A binder at this site on a bacterial DUF1905 domain-containing protein has to cover nonpolar side chains, spread over strands and loops, while accommodating the charged residues and exposed backbone beside them. The binder here is a nanobody, and each mutant is compared with the reference, the best design up to that point. All structures and effects on binding are computed, and none is measured.

Target: MKKFKTKLITYDISGAWTFLTLPFSVEKEYGTKAQVKVKGTIDGVSYKSTLLPLGDGKHNLVVKKEIRKKIGKEAGDTVSVTLEKDTTKRVVKVP

Starting nanobody: DVQLVESGGGLVQPGGSLRLSCAASESLEYIYFMAWYRQGPGEQRELVAVITGDRTANYADSVKGRFTISRDNAKNMVYLLMSNLRPEDTAVYYCNRLYQEPWGQGTQVTVSS

This is the structural model for those sequences.
């Protein structure tokens, strides 16, 4: 399980997602360059999400609107994150 | 680091078309987001289009219906097909992995009669 603080980021286009960039290499930690399903907490609020690869061993974590609403934060704000691989079976939803 | 090389810019008349290309130094299979940005004279860099690994594309309102982003993972290429160009599209165009350093040199597009 990983613990860290980082800023929420977004991009300036209609329908833009909100995400954060992991401060460690997913390739080095989890042995893959691909997408990784993860779970944990953001500011103490439970989440399940997907790490999306950016190349060069970097990944972004998608931070869904329901989580952002519960923590009352938006892009530019700092959050406290816990993170581990999600091995739980789940229904795929629109990202 | 992933190096990105933009090309295909030039001088074009209003109403014209150009296709920009972006060559990536690393496999696009593991680069989920690819994007095009532009920066006009005296302006901030703005996001123009984004394409996901699932081929879903989103566009800035100013270019919807005129620009098409695409990717060819087999060739490690990203493209921006620009149609019905206007003088306000004049800018240096950059491809990027969604705000990740380093940026390429960009390619100049100039729309003028």
């Amino acid at each position: 399980m990983k613990k860290f603080k980082t800023k929420l980021i977004t991009y300036d286009i209609s329908g833009a997602w909100t995400f954060l960039t992991l401060p460690f290499s997913v390739e080095k930690e989890y042995g893959t360059k691909a997408q990784v399903k993860v779970k944990g907490t953001i500011d103490g609020v439970s989440y399940k999400s997907t790490l999306l690869p950016l190349g060069d061993g970097k990944h972004n974590l998608v931070v869904k609107k329901e989580i952002r609403k519960k923590i009352g934060k938006e892009a530019g704000d700092t959050v406290s994150v816990t993170l581990e691989k999600d091995t739980t079976k789940r229904v795929v939803k629109v990202p | 680091d992933v190096q990105l090389v933009e090309s295909g810019g030039g001088l074009v008349q209003p109403g014209g078309s150009l296709r920009l290309s972006c060559a990536a130094s690393e496999s696009l299979e593991y680069i989920y987001f690819m994007a095009w940005y532009r920066q006009g004279p005296g302006e901030q860099r703005e996001l123009v289009a984004v394409i996901t690994g699932d081929r879903t594309a989103n566009y800035a309102d100013s270019v919807k219906g005129r620009f098409t982003i695409s990717r060819d993972n087999a060739k490690n290429m990203v493209y921006l097909l620009m149609s019905n160009l206007r003088p306000e599209d004049t800018a240096v165009y950059y491809c990027n992995r969604l705000y990740q350093e380093p940026w390429g040199q960009g390619t100049q597009v100039t729309v003028s009669s």

Residues are numbered sequentially along each chain, without an antibody numbering scheme. Substitutions always refer to the nanobody.

Y30N, in CDR1, is predicted to leave binding essentially unchanged. Tyr30 lies against the target's Lys33 and Ala34 and forms a backbone-to-backbone hydrogen bond with its Gly55. Asn30 gives up Ala34 but keeps the rest, suggesting that the ring contributes little. The starting design remains the reference.

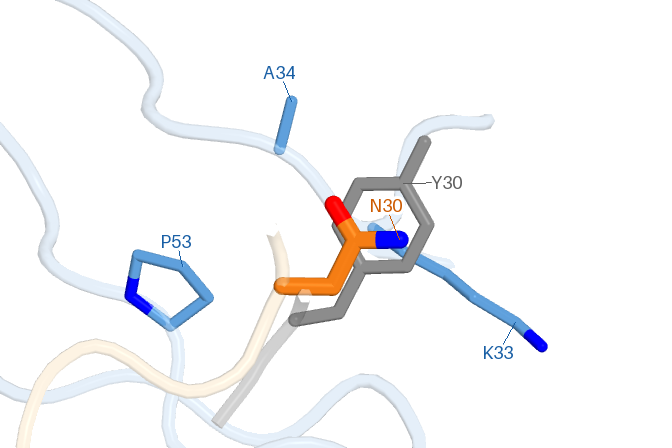
Y30N near target Lys33, Ala34 and Pro53, with the old side chain in gray, the new one in orange and target residues in blue. In every panel, a dashed line is a polar contact in that particular model; the discussion ignores those that don't recur across predictions.

Y32R in CDR1 with Y59N in CDR2 is predicted to weaken binding greatly. Tyr32 rests on the target's Trp17, Leu52 and Pro53, whereas Tyr59 only grazes its Ile13. The mutant yields no reliable model of the complex. A charge on that nonpolar patch is a plausible cause, though the substitutions cannot be separated.

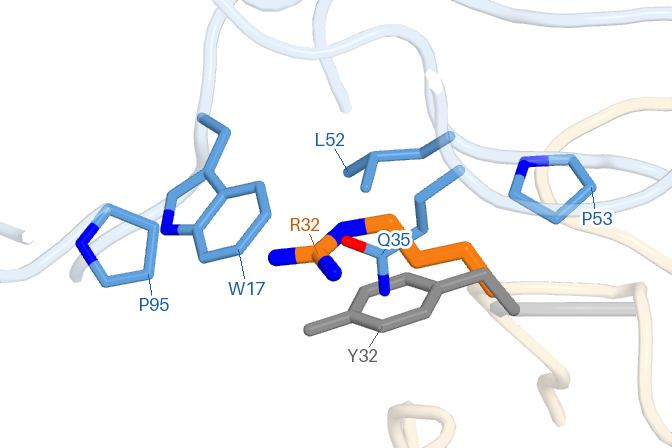
Y32R, overlaid on the earlier design's pose, near target Trp17, Leu52 and Pro53.

The CDR1 mutant Y30G/I31T is predicted to bind more weakly. Gly30 keeps only the backbone bond to target Gly55, and Thr31 merely brushes the Leu54 that Ile31 packs against. The nanobody's Glu26 and Arg97 also lose hydrogen bonds to the target backbone. Smaller side chains and a more flexible loop may both contribute.

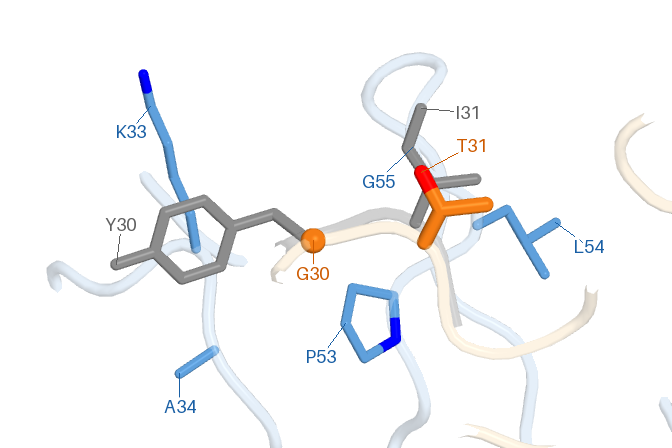
Y30G and I31T near target Lys33, Ala34, Leu54 and Gly55.

F33W, also in CDR1, is predicted to strengthen binding. Phe33 contacts the target's Trp17 and Leu52, and Trp33 retains both while reaching Leu54, Asn60 and Val62. The larger indole probably buries surface that the phenyl ring leaves uncovered. In CDR2, Asn58 also comes to rest on target Ile13. This mutant becomes the reference.

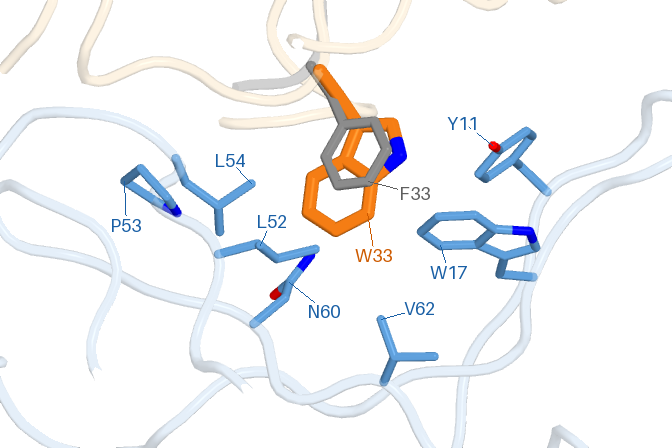
F33W among target Trp17, Leu52, Leu54, Asn60 and Val62.

With Y32W, predicted binding stays about the same. Like the tyrosine, Trp32 lies on the target's Leu52 and Pro53 and hydrogen-bonds to Pro53 through the backbone. The extra ring area finds no new partner, so either aromatic appears sufficient. Tyr32 is retained.

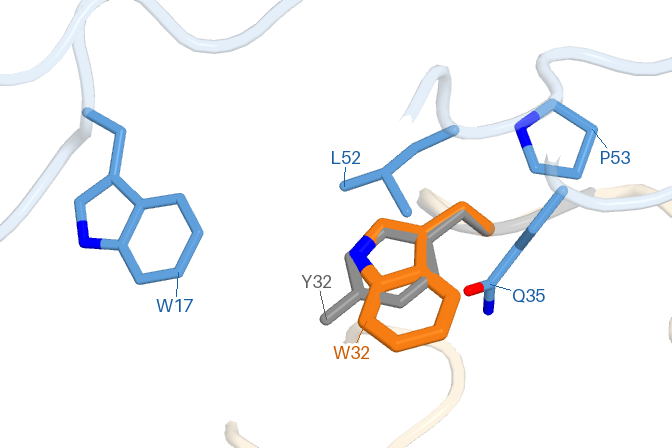
Y32W beside target Trp17, Leu52 and Pro53.

Combining Y30E and I31D in CDR1 is predicted to weaken binding sharply. No dependable pose emerges to replace the packing of Tyr30 on target Lys33 and Ala34 and of Ile31 on Leu54. Carboxylates are costly to remove from water, which may make an acidic pair unsuitable so close to that leucine.

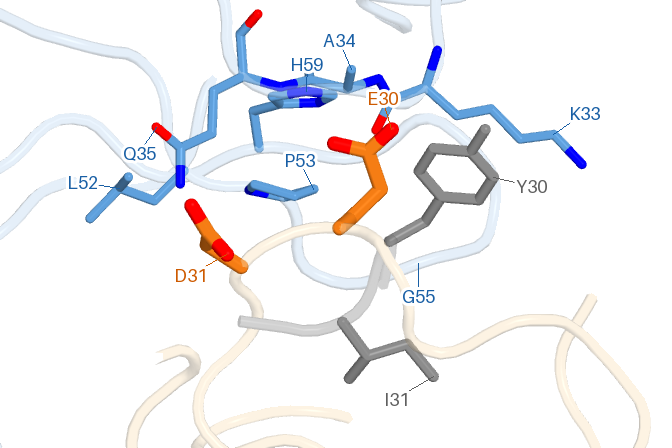
Y30E and I31D, overlaid on the earlier design's pose, near target Lys33, Ala34, Pro53 and Gly55.

The Y32V/W33T mutant is predicted to bind far more weakly. Val32 keeps its packing and backbone bond with target Pro53 but loses Leu52. Thr33 only skims Pro53, abandoning the broad surface covered by Trp33. A new salt bridge from the nanobody's Glu26 to target Lys33 apparently cannot compensate for both rings.

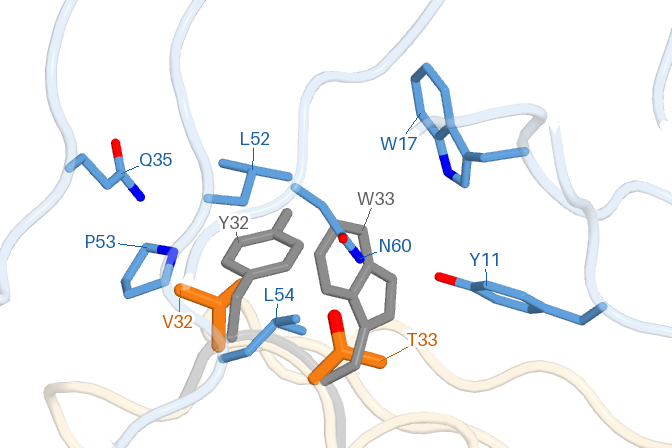
Y32V and W33T near target Trp17, Leu52, Pro53, Leu54 and Asn60.

W33N together with R97F in CDR3 is predicted to weaken binding by a wide margin. The pair replaces the well-packed indole with a small amide and removes the arginine that hydrogen-bonds to the backbone of target Leu54 and Gly55. Either loss could matter, and the mutant cannot be placed on the target with confidence.

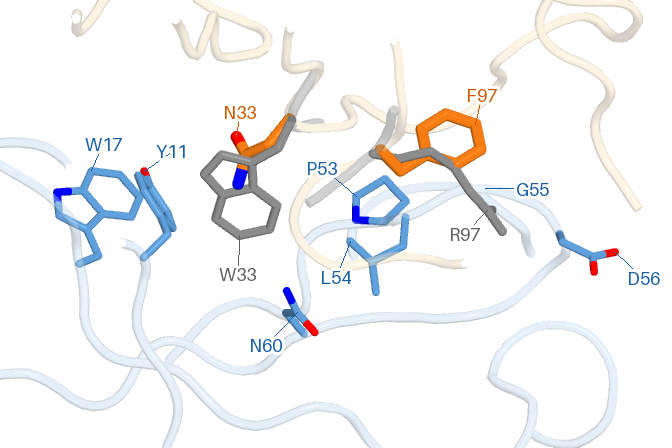
W33N and R97F, overlaid on the earlier design's pose, near target Trp17, Leu54, Gly55 and Asp56.

Y32K alone is predicted to bind much more weakly. Lys32 preserves the tyrosine's contacts with target Leu52 and Pro53, including the backbone bond, and although Trp33 slips off target Val62, the contacts hardly explain so large an effect. A flexible, charged chain is presumably a poor substitute for a flat ring on this nonpolar surface.

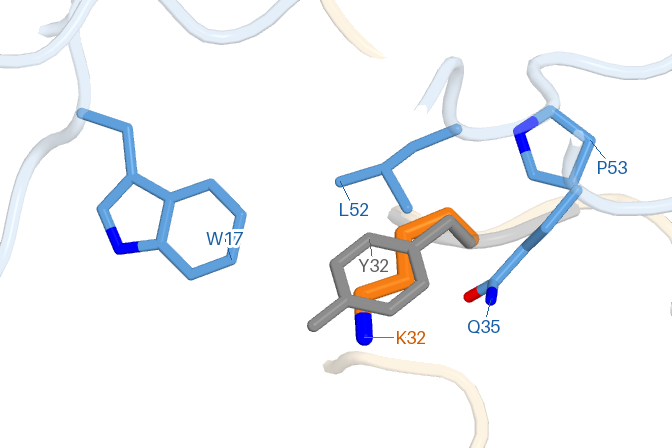
Y32K beside target Trp17, Leu52 and Pro53.

Y30V makes no appreciable difference to predicted binding. Like Asn30, Val30 loses target Ala34 while keeping Lys33 and the backbone bond to Gly55, and the nanobody's Glu26 gains a salt bridge to Lys33. Tolerance of both polar and nonpolar replacements suggests that the backbone matters more here than the side chain. The reference keeps Tyr30.

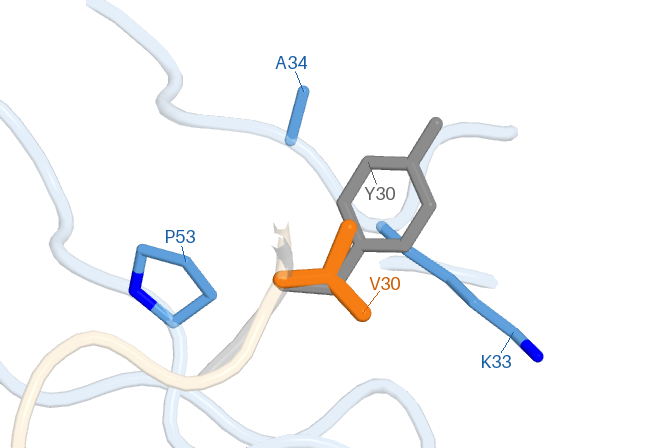
Y30V near target Lys33, Ala34 and Pro53.

In CDR2, V50Y is predicted to weaken binding. Val50 sits against target Tyr11, whereas Tyr50 meets Ile13 instead, and the nanobody's Asn58 loses its own contact with Ile13. The ring may be too bulky for the space beside this target loop.

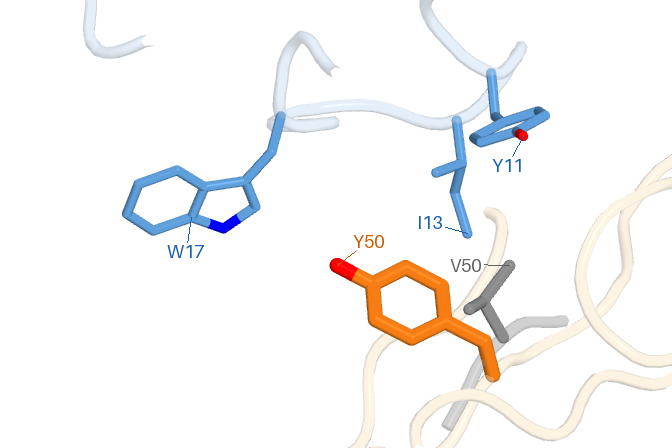
V50Y near target Tyr11, Ile13 and Trp17.

The mutant combining W33F with E101D in CDR3 is predicted to bind more weakly. Phe33 still touches the target's Trp17, Leu52 and Leu54 but no longer reaches Asn60 or Val62. Neither Glu101 nor Asp101 makes a lasting target contact. Given the effect of F33W alone, the smaller ring is the likelier cause.

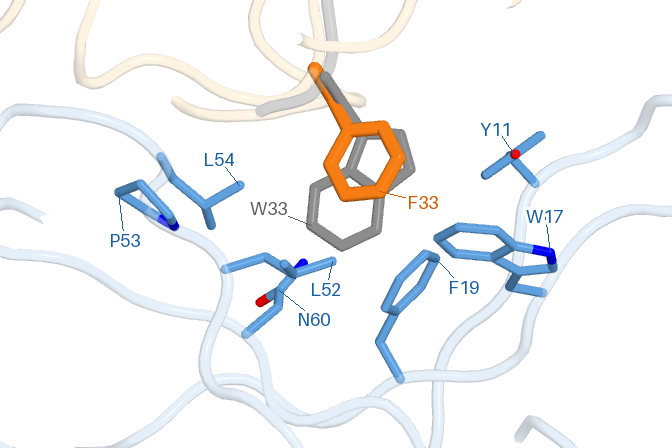
W33F among target Trp17, Leu52, Leu54 and Asn60.

Pairing I31Y with Y32A is predicted to weaken binding substantially. Tyr31 contacts target Gly55 in place of the Leu54 met by isoleucine, and Ala32 remains on Leu52 and Pro53 with only a methyl group to offer. The nanobody shifts, and its N-terminal residues lose contacts with target Gly55 and Asp56. A ring at position 31 does not seem to replace one at 32.

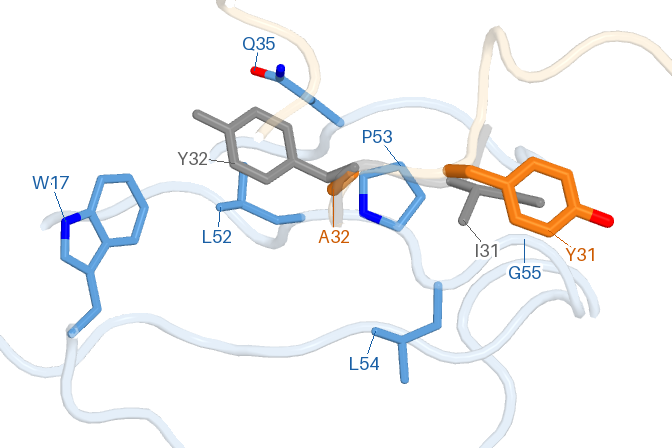
I31Y and Y32A near target Leu52, Pro53, Leu54 and Gly55.

For the CDR1 pair E26D/Y32M, predicted binding is weaker. Glu26 touches target Gly55 and hydrogen-bonds to the Asp56 backbone, but the shorter Asp26 holds neither contact. Met32 keeps Leu52 and the backbone bond to Pro53 while trading its packing on Pro53 for Trp17. Lost reach and lost aromatic surface may each play a part, despite a new salt bridge from Arg97 to target Asp56.

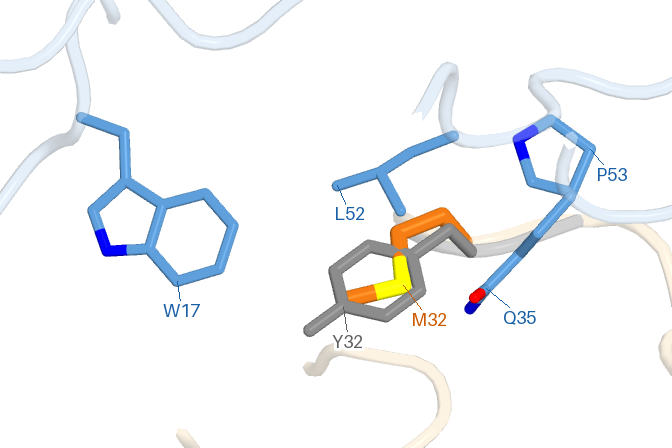
Y32M beside target Trp17, Leu52 and Pro53.

N58Q, in CDR2, is predicted to bind about as tightly as the reference. Asn58 contacts target Ile13 and hydrogen-bonds to the Ser14 backbone. The longer Gln58 instead lies against Tyr11 and hydrogen-bonds to it and to the Gly15 backbone. The exchange appears even, and Asn58 is kept.

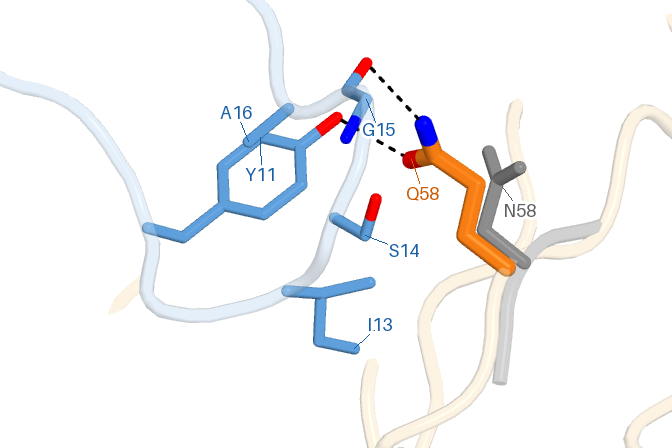
N58Q near target Tyr11, Ile13, Ser14 and Gly15.

The CDR3 mutant Y99L/Q100S is predicted to bind more tightly. In the reference, Tyr99 has no persistent partner and Gln100 only grazes target Leu54 and Lys58. Leu99 settles against target Phe19, a suitable surface for an aliphatic side chain, while Ser100 makes no lasting contact. Elsewhere, Thr52 meets target Trp17 and Arg97 forms a salt bridge with Asp56, as the N-terminus loses contacts. The gain cannot be assigned to either substitution alone, and both are carried forward.

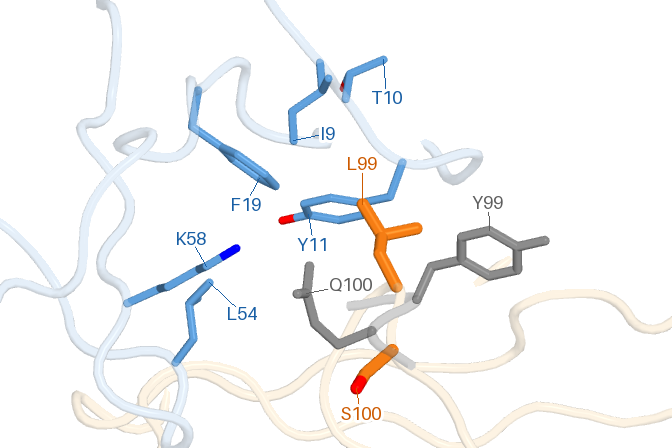
Y99L and Q100S near target Tyr11, Phe19, Leu54 and Lys58.

The best design overall carries F33W, Y99L and Q100S. It is predicted to bind far more tightly than the starting nanobody, and its interface is modelled with confidence.

Final nanobody: DVQLVESGGGLVQPGGSLRLSCAASESLEYIYWMAWYRQGPGEQRELVAVITGDRTANYADSVKGRFTISRDNAKNMVYLLMSNLRPEDTAVYYCNRLLSEPWGQGTQVTVSS

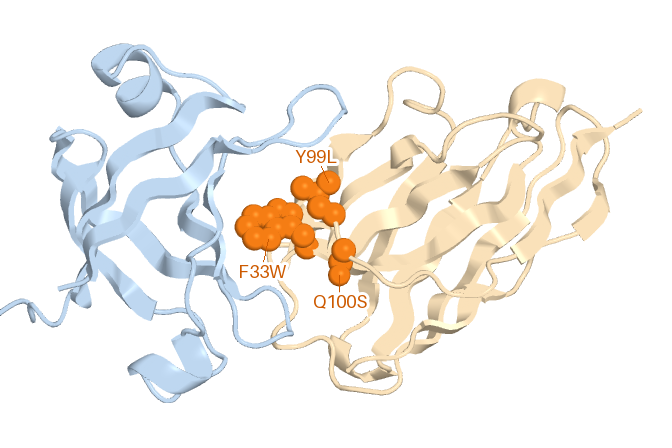
The final complex, with the target in pale blue, the nanobody in pale orange and side chains that differ from the start as orange spheres.

The predictions favor adjacent aromatics in CDR1: tyrosine or tryptophan at position 32 on the target's Leu52 and Pro53, and tryptophan at 33 reaching from Trp17 to Asn60 and Val62. Backbone hydrogen bonds from positions 30 and 32 accompany this packing, and position 30 accepts asparagine or valine as well as tyrosine.

Around this core, the favored design uses aliphatic side chains, with Leu47 and Val50 on target Tyr11 and Ile13, and Leu98 and Leu99 on Phe19. Arg97 pairs with target Asp56, and either amide serves at position 58. The predictions argue against a positive charge at 32, a smaller side chain at 33 and a bulky ring at 50. They also favor keeping Glu26, Ile31 and Arg97 and avoiding an acidic pair at 30 and 31, although that evidence comes only from double mutants.